# Side-chain changes in a nanobody against a LytTR family regulator

The target is a LytTR family transcriptional regulator from Emticicia, or possibly one domain of it.

Target sequence: MMIQEPLLQLGWRTKIDPFTILFMRADSNYTEVHLNNGNMILSATSLGRLAKRLPSCQFIRPNRSVLVNLDFLTEYQRRDKSIKLNNNEVIQVSRRRTKQVTRSINTY

Starting nanobody, numbered sequentially along the chain: QVQLQESGGGLVQAGGSLRLSCVASGRTFDLIGQVWFRQAPGKERKFVAAILDDEIIYAESVKGRFTISRDNAKNTVHLQMNSLKPEDTAVYYCHSNLERTFRNYWGKGTQVTVSS

The two are predicted to dock like this:
């Protein structure tokens, strides 16, 4: 019997290593899960539910639609309220979340 | 490997219907999810409809007009598109992932053009 690493379940048959997640984006009633290898998986599970199952020290939610893995953050522009990932994706930080995002990035 | 091939596109008048098909070949039992995307000229590829495990999801802009269904015996997914609008004009792509690696597979696309 092999002992397996904890995986994030996205659906009945779909489990991923959470450390491979680059970012997730909510749209209506589904979540896009973007991986660091460029692949994308859809999940019928809401972003909020998925976020609760991930380590809060490694993932931040810059706005209500996006969850970002801090391992892949390359830039934080406080004046522009934007963060940049290693794939050059630019994500806006909502005004409500600016203090929490700043604290999370500074302590990572 | 896996190959996805779309068919059923064409030119149709607004209000009309089309039925798209996506046939999967190769090691199809390793696929998770079957998804339709579309891309209008100069725009980003956008989600249309999906079968994810045992759940079916539609983009809000097509809900009530499009129906996704699956024929497992033929490894085929269909998109029945009714009440078509000029805004539905796009190349429609079929997409899936391998179960173990999550590698993306995309078809080459089929053009749908809806004239007013």
């Amino acid at each position: 019997m092999m002992i397996q690493e904890p995986l994030l379940q996205l659906g009945w048959r779909t489990k991923i290593d959470p450390f491979t997640i680059l970012f997730m984006r909510a749209d209506s009633n589904y979540t896009e899960v973007h991986l660091n290898n460029g692949n994308m998986i859809l999940s019928a599970t809401s972003l909020g539910r998925l976020a609760k199952r991930l380590p809060s020290c490694q993932f931040i939610r810059p706005n209500r639609s996006v969850l970002v893995n801090l391992d892949f953050l390359t830039e934080y522009q406080r004046r522009d309220k934007s963060i940049k990932l290693n794939n050059n994706e630019v994500i806006q930080v909502s005004r409500r979340r600016t203090k929490q995002v700043t604290r999370s990035i500074n302590t990572y | 490997q896996v190959q996805l091939q779309e068919s059923g596109g064409g030119l149709v008048q607004a209000g009309g219907s089309l039925r798209l098909s996506c046939v999967a070949s190769g090691r199809t039992f390793d696929l998770i999810g079957q998804v339709w995307f579309r891309q209008a000229p100069g725009k980003e590829r956008k989600f249309v409809a999906a079968i994810l495990d045992d759940e079916i999801i539609y983009a809000e802009s097509v809900k009530g007009r499009f129906t996704i269904s699956r024929d497992n015996a033929k490894n085929t997914v269909h998109l029945q598109m009714n009440s078509l609008k000029p805004e539905d004009t796009a190349v429609y792509y079929c997409h899936s992932n391998l179960e173990r690696t999550f590698r993306n597979y995309w078809g080459k696309g089929t053009q749908v053009t809806v004239s007013s």

All structures and effects on binding described here are computed predictions, not measurements.

## D53E

The first mutant lengthens the binder's D53, in CDR2, by one methylene group. The aspartate lies against target G11 and W12 and hydrogen-bonds to the W12 backbone.

In sum, D53E is a predicted improvement, and it becomes the baseline. The glutamate keeps those contacts, reaches target R13, and adds hydrogen bonds to the backbone of R13 and T14 and the side chains of W12 and T14. The charge is unchanged, so the benefit probably comes from longer reach into this target loop.

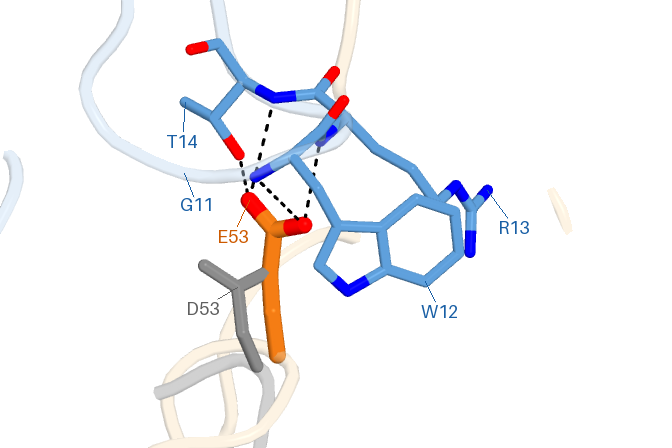
D53E beside target G11, W12, R13 and T14, with the old side chain gray, the new one orange and target residues blue. These views use one predicted model apiece and draw its polar contacts as dashes; a bond that most other predictions lack is treated as absent in the text.

## D54E

The same lengthening is applied to the binder's D54, which only grazes target W12.

The D54E mutant shows neither gain nor loss in predicted binding, and D54 stays. The glutamate makes no lasting contact with the target, which suggests that its extra reach finds no partner.

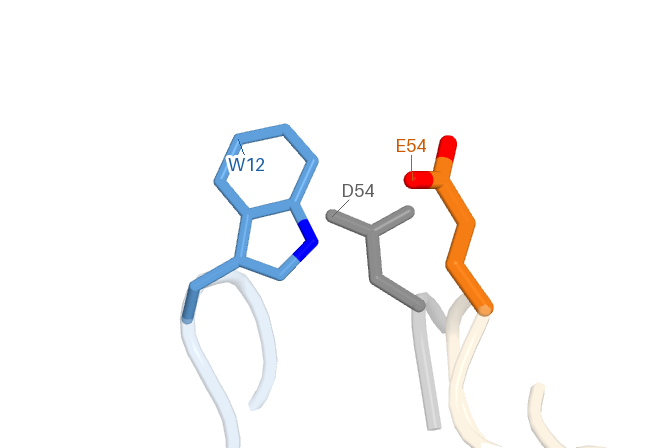
D54E beside target W12.

## V35M/L52N

Two aliphatic binder residues change together. V35, in CDR1, rests on target L42, while L52, in CDR2, covers L42 and S43 in the same strand.

V35M/L52N is expected to make the binder far less potent than the baseline and is discarded. No reliable bound arrangement emerges. Methionine may crowd target L42, or asparagine may deprive it of a nonpolar partner, but the two effects cannot be separated.

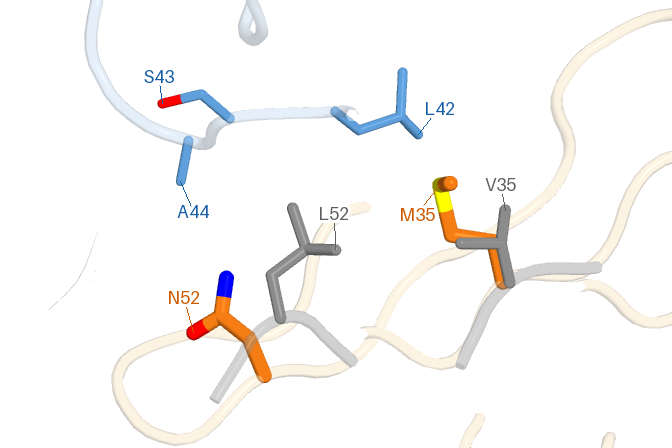
V35M/L52N overlaid on the baseline pose, with target L42, S43 and A44.

## I57M/F102S

The binder's I57, in CDR2, leans on target Y30. Its F102, in CDR3, sits among target T14, I16, L35 and I41.

Assessed for binding, I57M/F102S is predicted to hold the target far less strongly than the baseline, and neither change is kept. Its placement is uncertain. Exchanging a phenyl ring for a small hydroxyl-bearing side chain plausibly uncovers a largely hydrophobic patch, although the methionine may also contribute.

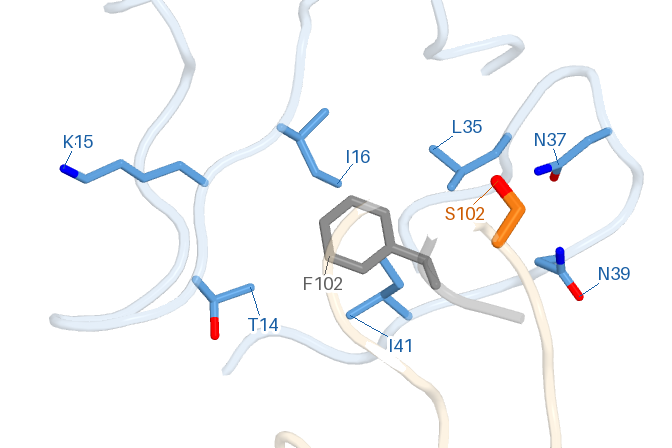
F102S overlaid on the baseline pose, with target residues including T14, I16, L35 and I41.

## L52F

Here the binder's L52 changes alone, putting an aromatic ring where leucine meets target L42 and S43.

The computed verdict on L52F is strongly destabilizing for binding, so leucine remains. The mutant has no trustworthy pose from which to read contacts. Since phenylalanine is also nonpolar, the site seems to select for size and shape beyond simple hydrophobicity.

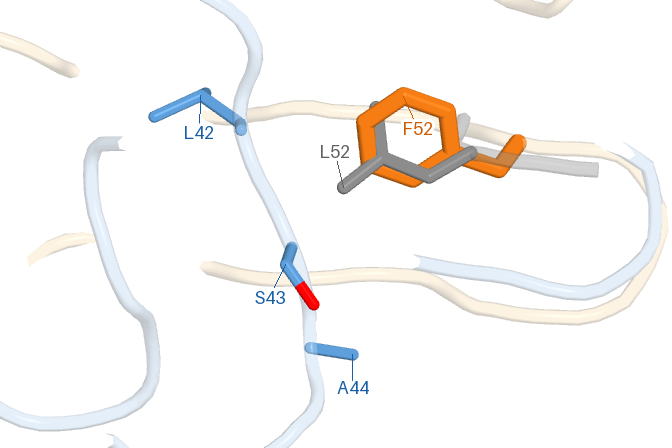
L52F beside target L42, S43 and A44.

## H95R

The binder's H95, at the start of CDR3, makes only marginal contact with target M40. Arginine is longer and carries a full positive charge.

H95R amounts to a large predicted setback and is rejected. The complex cannot be modelled with confidence, and the faint original contact does not explain the loss. One possibility is that a long, charged side chain is hard to accommodate beside the target's methionine.

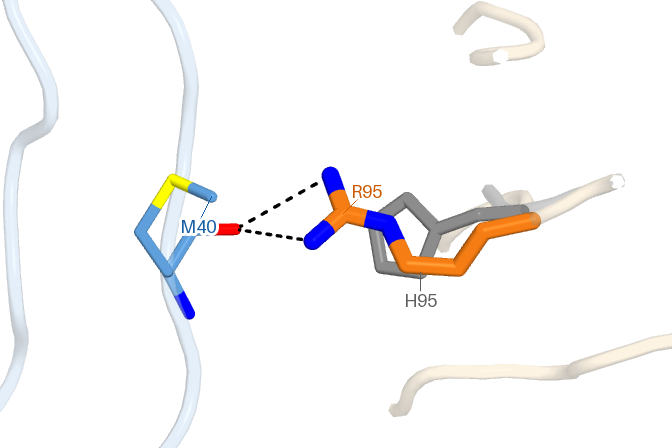
H95R beside target M40.

## I57R/F102L

This mutant puts arginine in place of binder I57, next to target Y30, and leucine in place of binder F102, which touches target T14, I16, L35 and I41.

The I57R/F102L mutant is one to drop, with far worse predicted binding and no well-defined pose. Leucine may cover the patch less fully than a ring, or a charge may be unwelcome beside target Y30. Either change, or both, could be responsible.

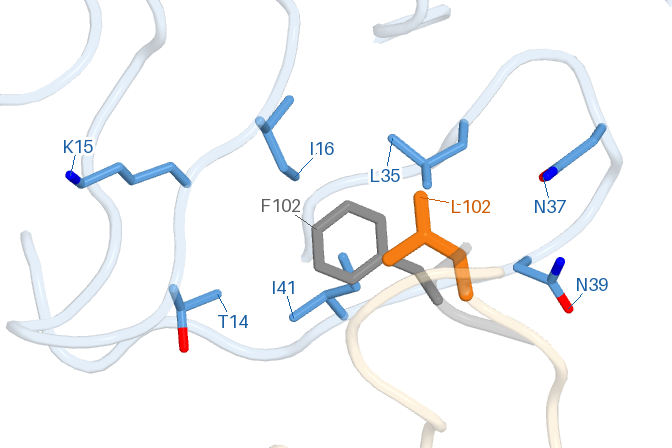
F102L overlaid on the baseline pose, with target T14, I16, L35, I41 and their neighbours.

## I57L/N104D

Binder I57, the partner of target Y30, becomes its isomer leucine. In CDR3, aspartate replaces N104, which lies against target N39, hydrogen-bonds to it through its own main chain, and also bonds to the target's M40 backbone.

I57L/N104D is expected to leave the binder about as potent as the baseline, which stands. D104 preserves the asparagine's contacts, L57 shifts from target Y30 to A44, and binder F37 comes to rest on target M40. The rearranged packing appears to be an even trade.

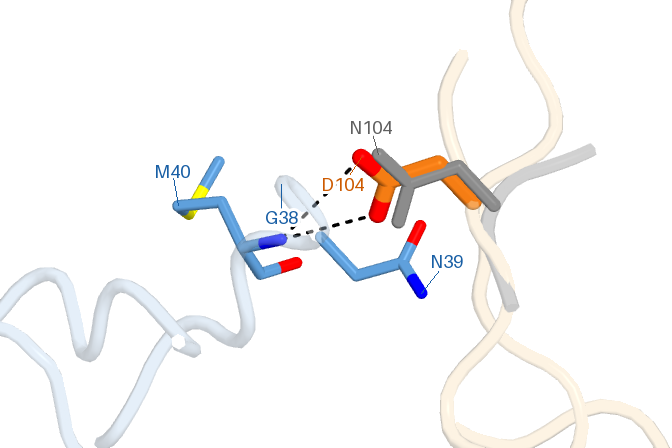
N104D beside target G38, N39 and M40.

## L52P

Proline replaces the binder's L52, the leucine that lies over target L42 and S43.

In the prediction, L52P binds much less strongly than the baseline, and it is set aside. No dependable pose is found. Proline shortens the nonpolar reach, removes a backbone NH and may distort CDR2. Taken with the phenylalanine and asparagine mutants, this suggests a close fit for leucine.

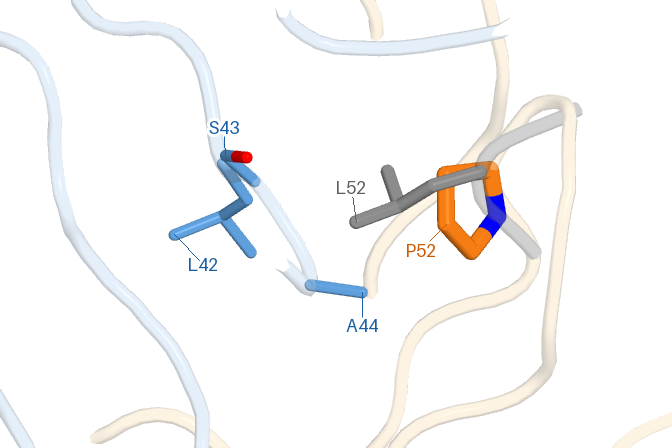
L52P beside target L42, S43 and A44.

## T101A

The binder's T101, in CDR3, only brushes target N37 and N39. Alanine removes its hydroxyl group and its branching.

T101A is judged severely destabilizing for modelled binding, and threonine is retained. The bound geometry becomes uncertain, and such slight contacts cannot account for the result. Threonine may instead support the loop shape that positions the neighbouring F102.

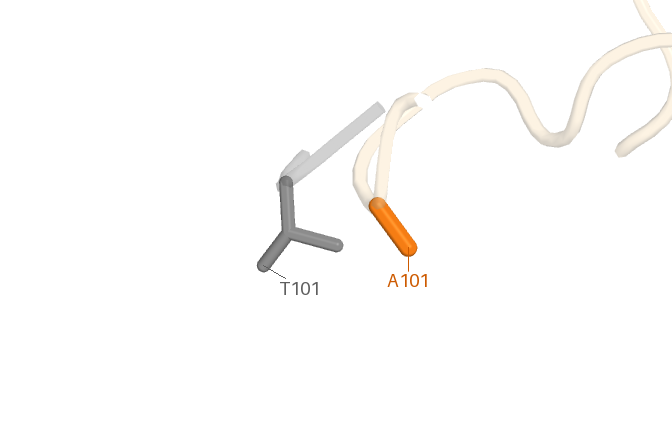
T101A, with no target residue close enough to be drawn.

## I57T

Binder I57 now changes alone. Threonine keeps the beta branch but is smaller and brings a hydroxyl to the contact with target Y30.

The predicted result for I57T is a major setback, and the change is not adopted. The mutant cannot be placed reliably on the target. Because leucine is tolerated here in a double mutant, the likely need is for nonpolar surface more than for isoleucine itself.

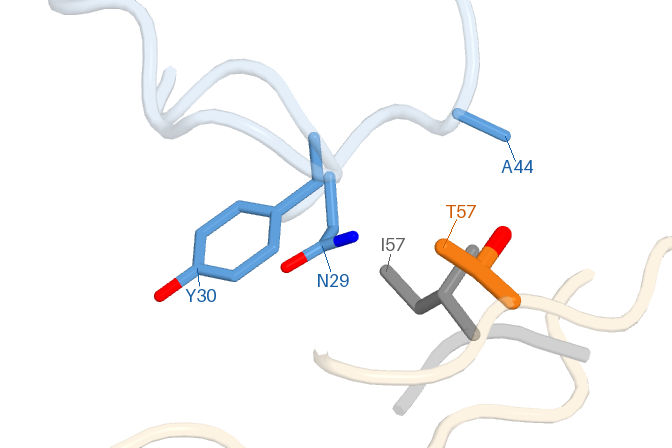
I57T beside target N29, Y30 and A44.

## E53Q/F102H

Glutamine removes the charge of binder E53, which hydrogen-bonds to target W12, R13 and T14. Histidine puts a smaller, polar ring where binder F102 meets target T14, I16, L35 and I41.

The E53Q/F102H mutant is dropped, as its computed binding is far worse. Without a credible pose, the cause is conjecture. An amide may accept the loop's hydrogen bonds less well than a carboxylate, and an imidazole may suit the hydrophobic patch poorly.

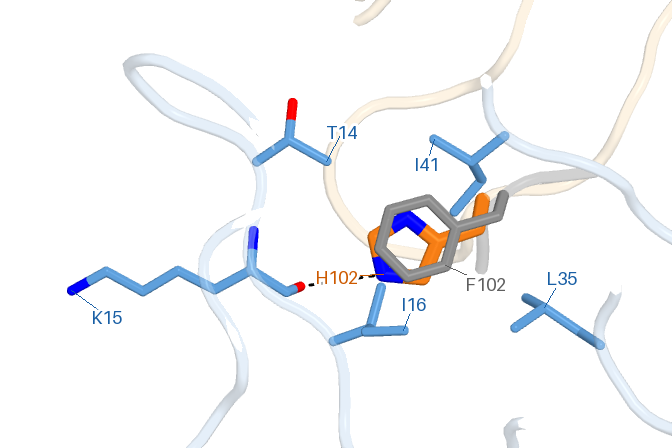
F102H beside target T14, K15, I16, L35 and I41.

## E55L/R103E

The binder's E55, in CDR2, rests against target A44, and its R103, in CDR3, scarcely reaches target N39. This mutant removes the first charge and reverses the second.

E55L/R103E should, by prediction, leave potency about equal to that of the baseline, and it is not carried forward. L55 only skims target A44, and E103 is as peripheral as the arginine. Neither original charge appears essential, though opposing effects could cancel.

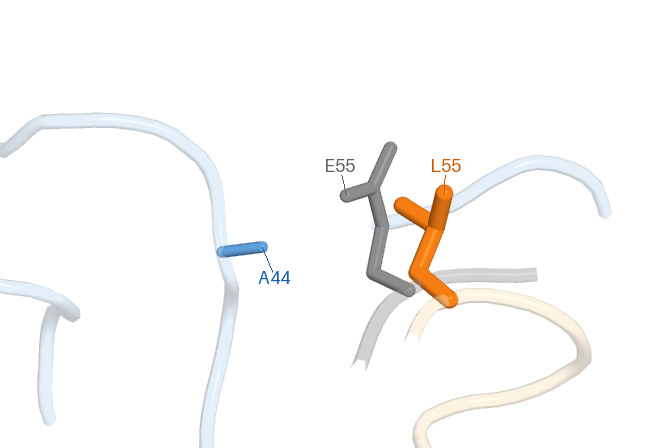
E55L beside target A44.

## E99L

The binder's E99, in CDR3, forms a salt bridge with target R13. Leucine replaces its carboxylate with hydrocarbon.

When binding is modelled, E99L holds the target more strongly than the baseline and succeeds it. L99 lies against target R13, which now forms a salt bridge with binder E53 and a hydrogen bond with the backbone of binder L31. The gain probably arises because the arginine acquires a nonpolar neighbour while its charge finds another partner.

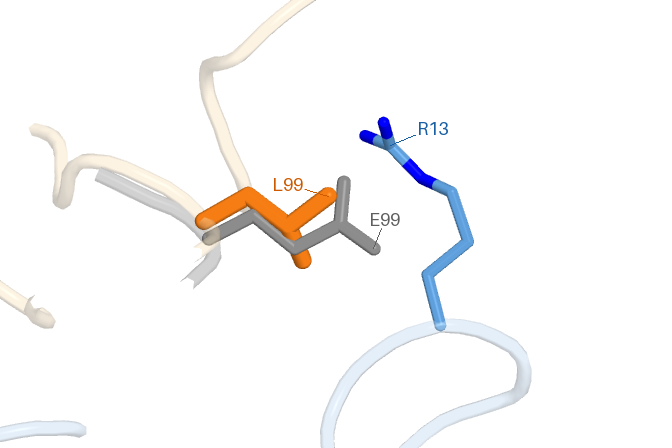
E99L beside target R13.

## E55D/N104Q

Binder E55, against target A44, is shortened by one methylene. Binder N104, which engages target N39 and the M40 backbone, is lengthened by one.

The predicted verdict on E55D/N104Q is stabilizing for binding, and both changes join the baseline. D55 still touches target A44. Q104 keeps the N39 contacts but bonds to the target backbone at G38 instead of M40, and binder D54 gains a hydrogen bond to the target's W12 backbone. Better hydrogen-bond geometry may be the reason, but neither change can be credited alone.

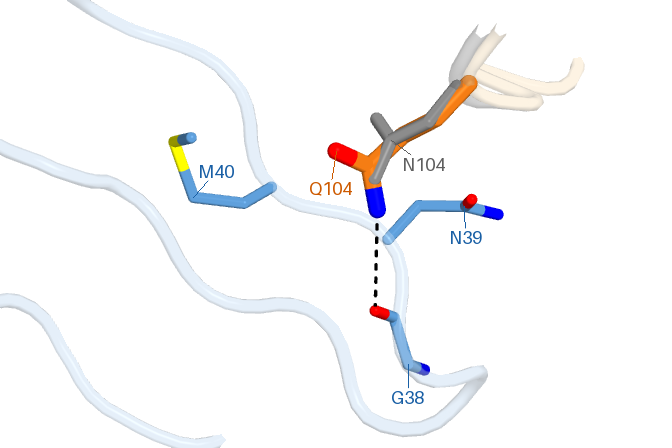
N104Q beside target G38, N39 and M40.

## G33N/D54K/I57V/R103E

Four binder residues change at once. G33, in CDR1, has no persistent target contact, D54 bonds to the target's W12 backbone, I57 leans on target Y30, and R103 grazes target N39.

Taken together, the changes are a predicted improvement, and all are kept. N33 hydrogen-bonds to the backbone of target L42, K54 lies along W12, V57 touches both N29 and Y30, and E103 stays marginal. Binder N97 also meets target I41, and Q104 adds a bond to the M40 backbone. Target R13, however, loses its salt bridge to binder E53 and its bonds to the backbone of binder F29 and L31. The new contacts along the target strand may outweigh these losses, though each change's share is unknown.

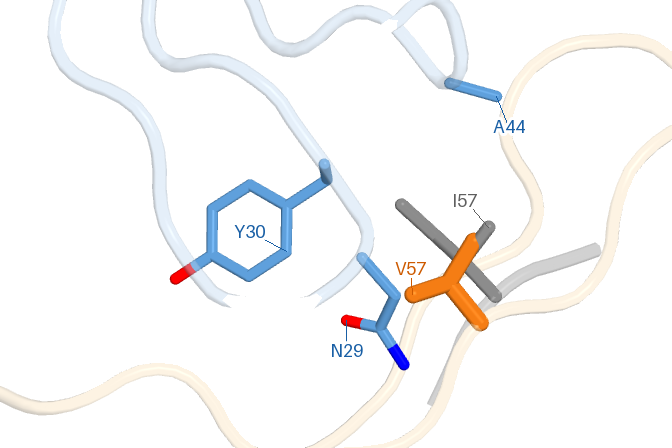
I57V beside target N29, Y30 and A44.

## What the target asks of a binder

The best design carries G33N/D53E/D54K/E55D/I57V/E99L/R103E/N104Q. It is predicted to bind far better than the starting nanobody, through a confidently modelled interface.

Final sequence: QVQLQESGGGLVQAGGSLRLSCVASGRTFDLINQVWFRQAPGKERKFVAAILEKDIVYAESVKGRFTISRDNAKNTVHLQMNSLKPEDTAVYYCHSNLLRTFEQYWGKGTQVTVSS

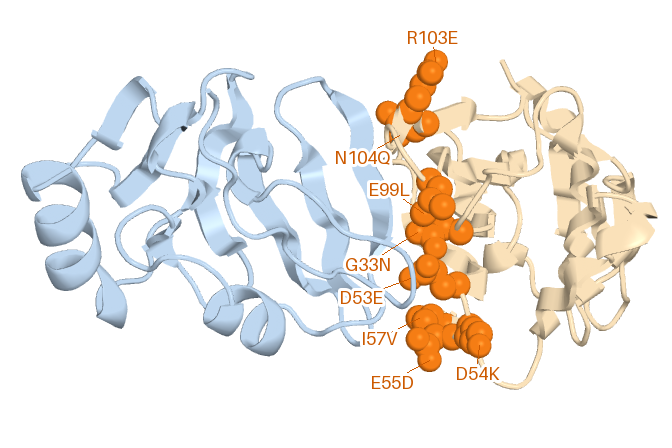
The whole final complex, with the target pale blue, the binder pale orange and side chains that differ from the start as orange spheres.

The predictions favor well-fitted nonpolar side chains over the target's strands. Binder V35, F47 and L52 gather around target L42, binder F37 and H95 lie against M40, and binder F102 covers the patch formed by T14, I16, L35 and I41. Leucine is preferred at binder position 52. Position 57, near target Y30, appears to need a branched hydrocarbon, with isoleucine, leucine and valine all accommodated.

Around this core, the predictions favor polar groups that reach the target's backbone. Glutamate at binder position 53 serves the loop from W12 to T14, while binder N33, N97 and Q104 bond along target G38 to L42. Beside target R13, leucine at binder position 99 does better than glutamate, despite the latter's complementary charge. Only D53E and E99L show their predicted benefit as single changes. Binder positions 54, 55 and 103 accept more varied chemistry.

The predictions argue against phenylalanine or proline at binder position 52, threonine at 57, arginine at 95 and alanine at 101, even though the last two positions make little contact when changed. They also favor keeping F102, since every mutant that replaces it fares far worse, although each of those carries a second change.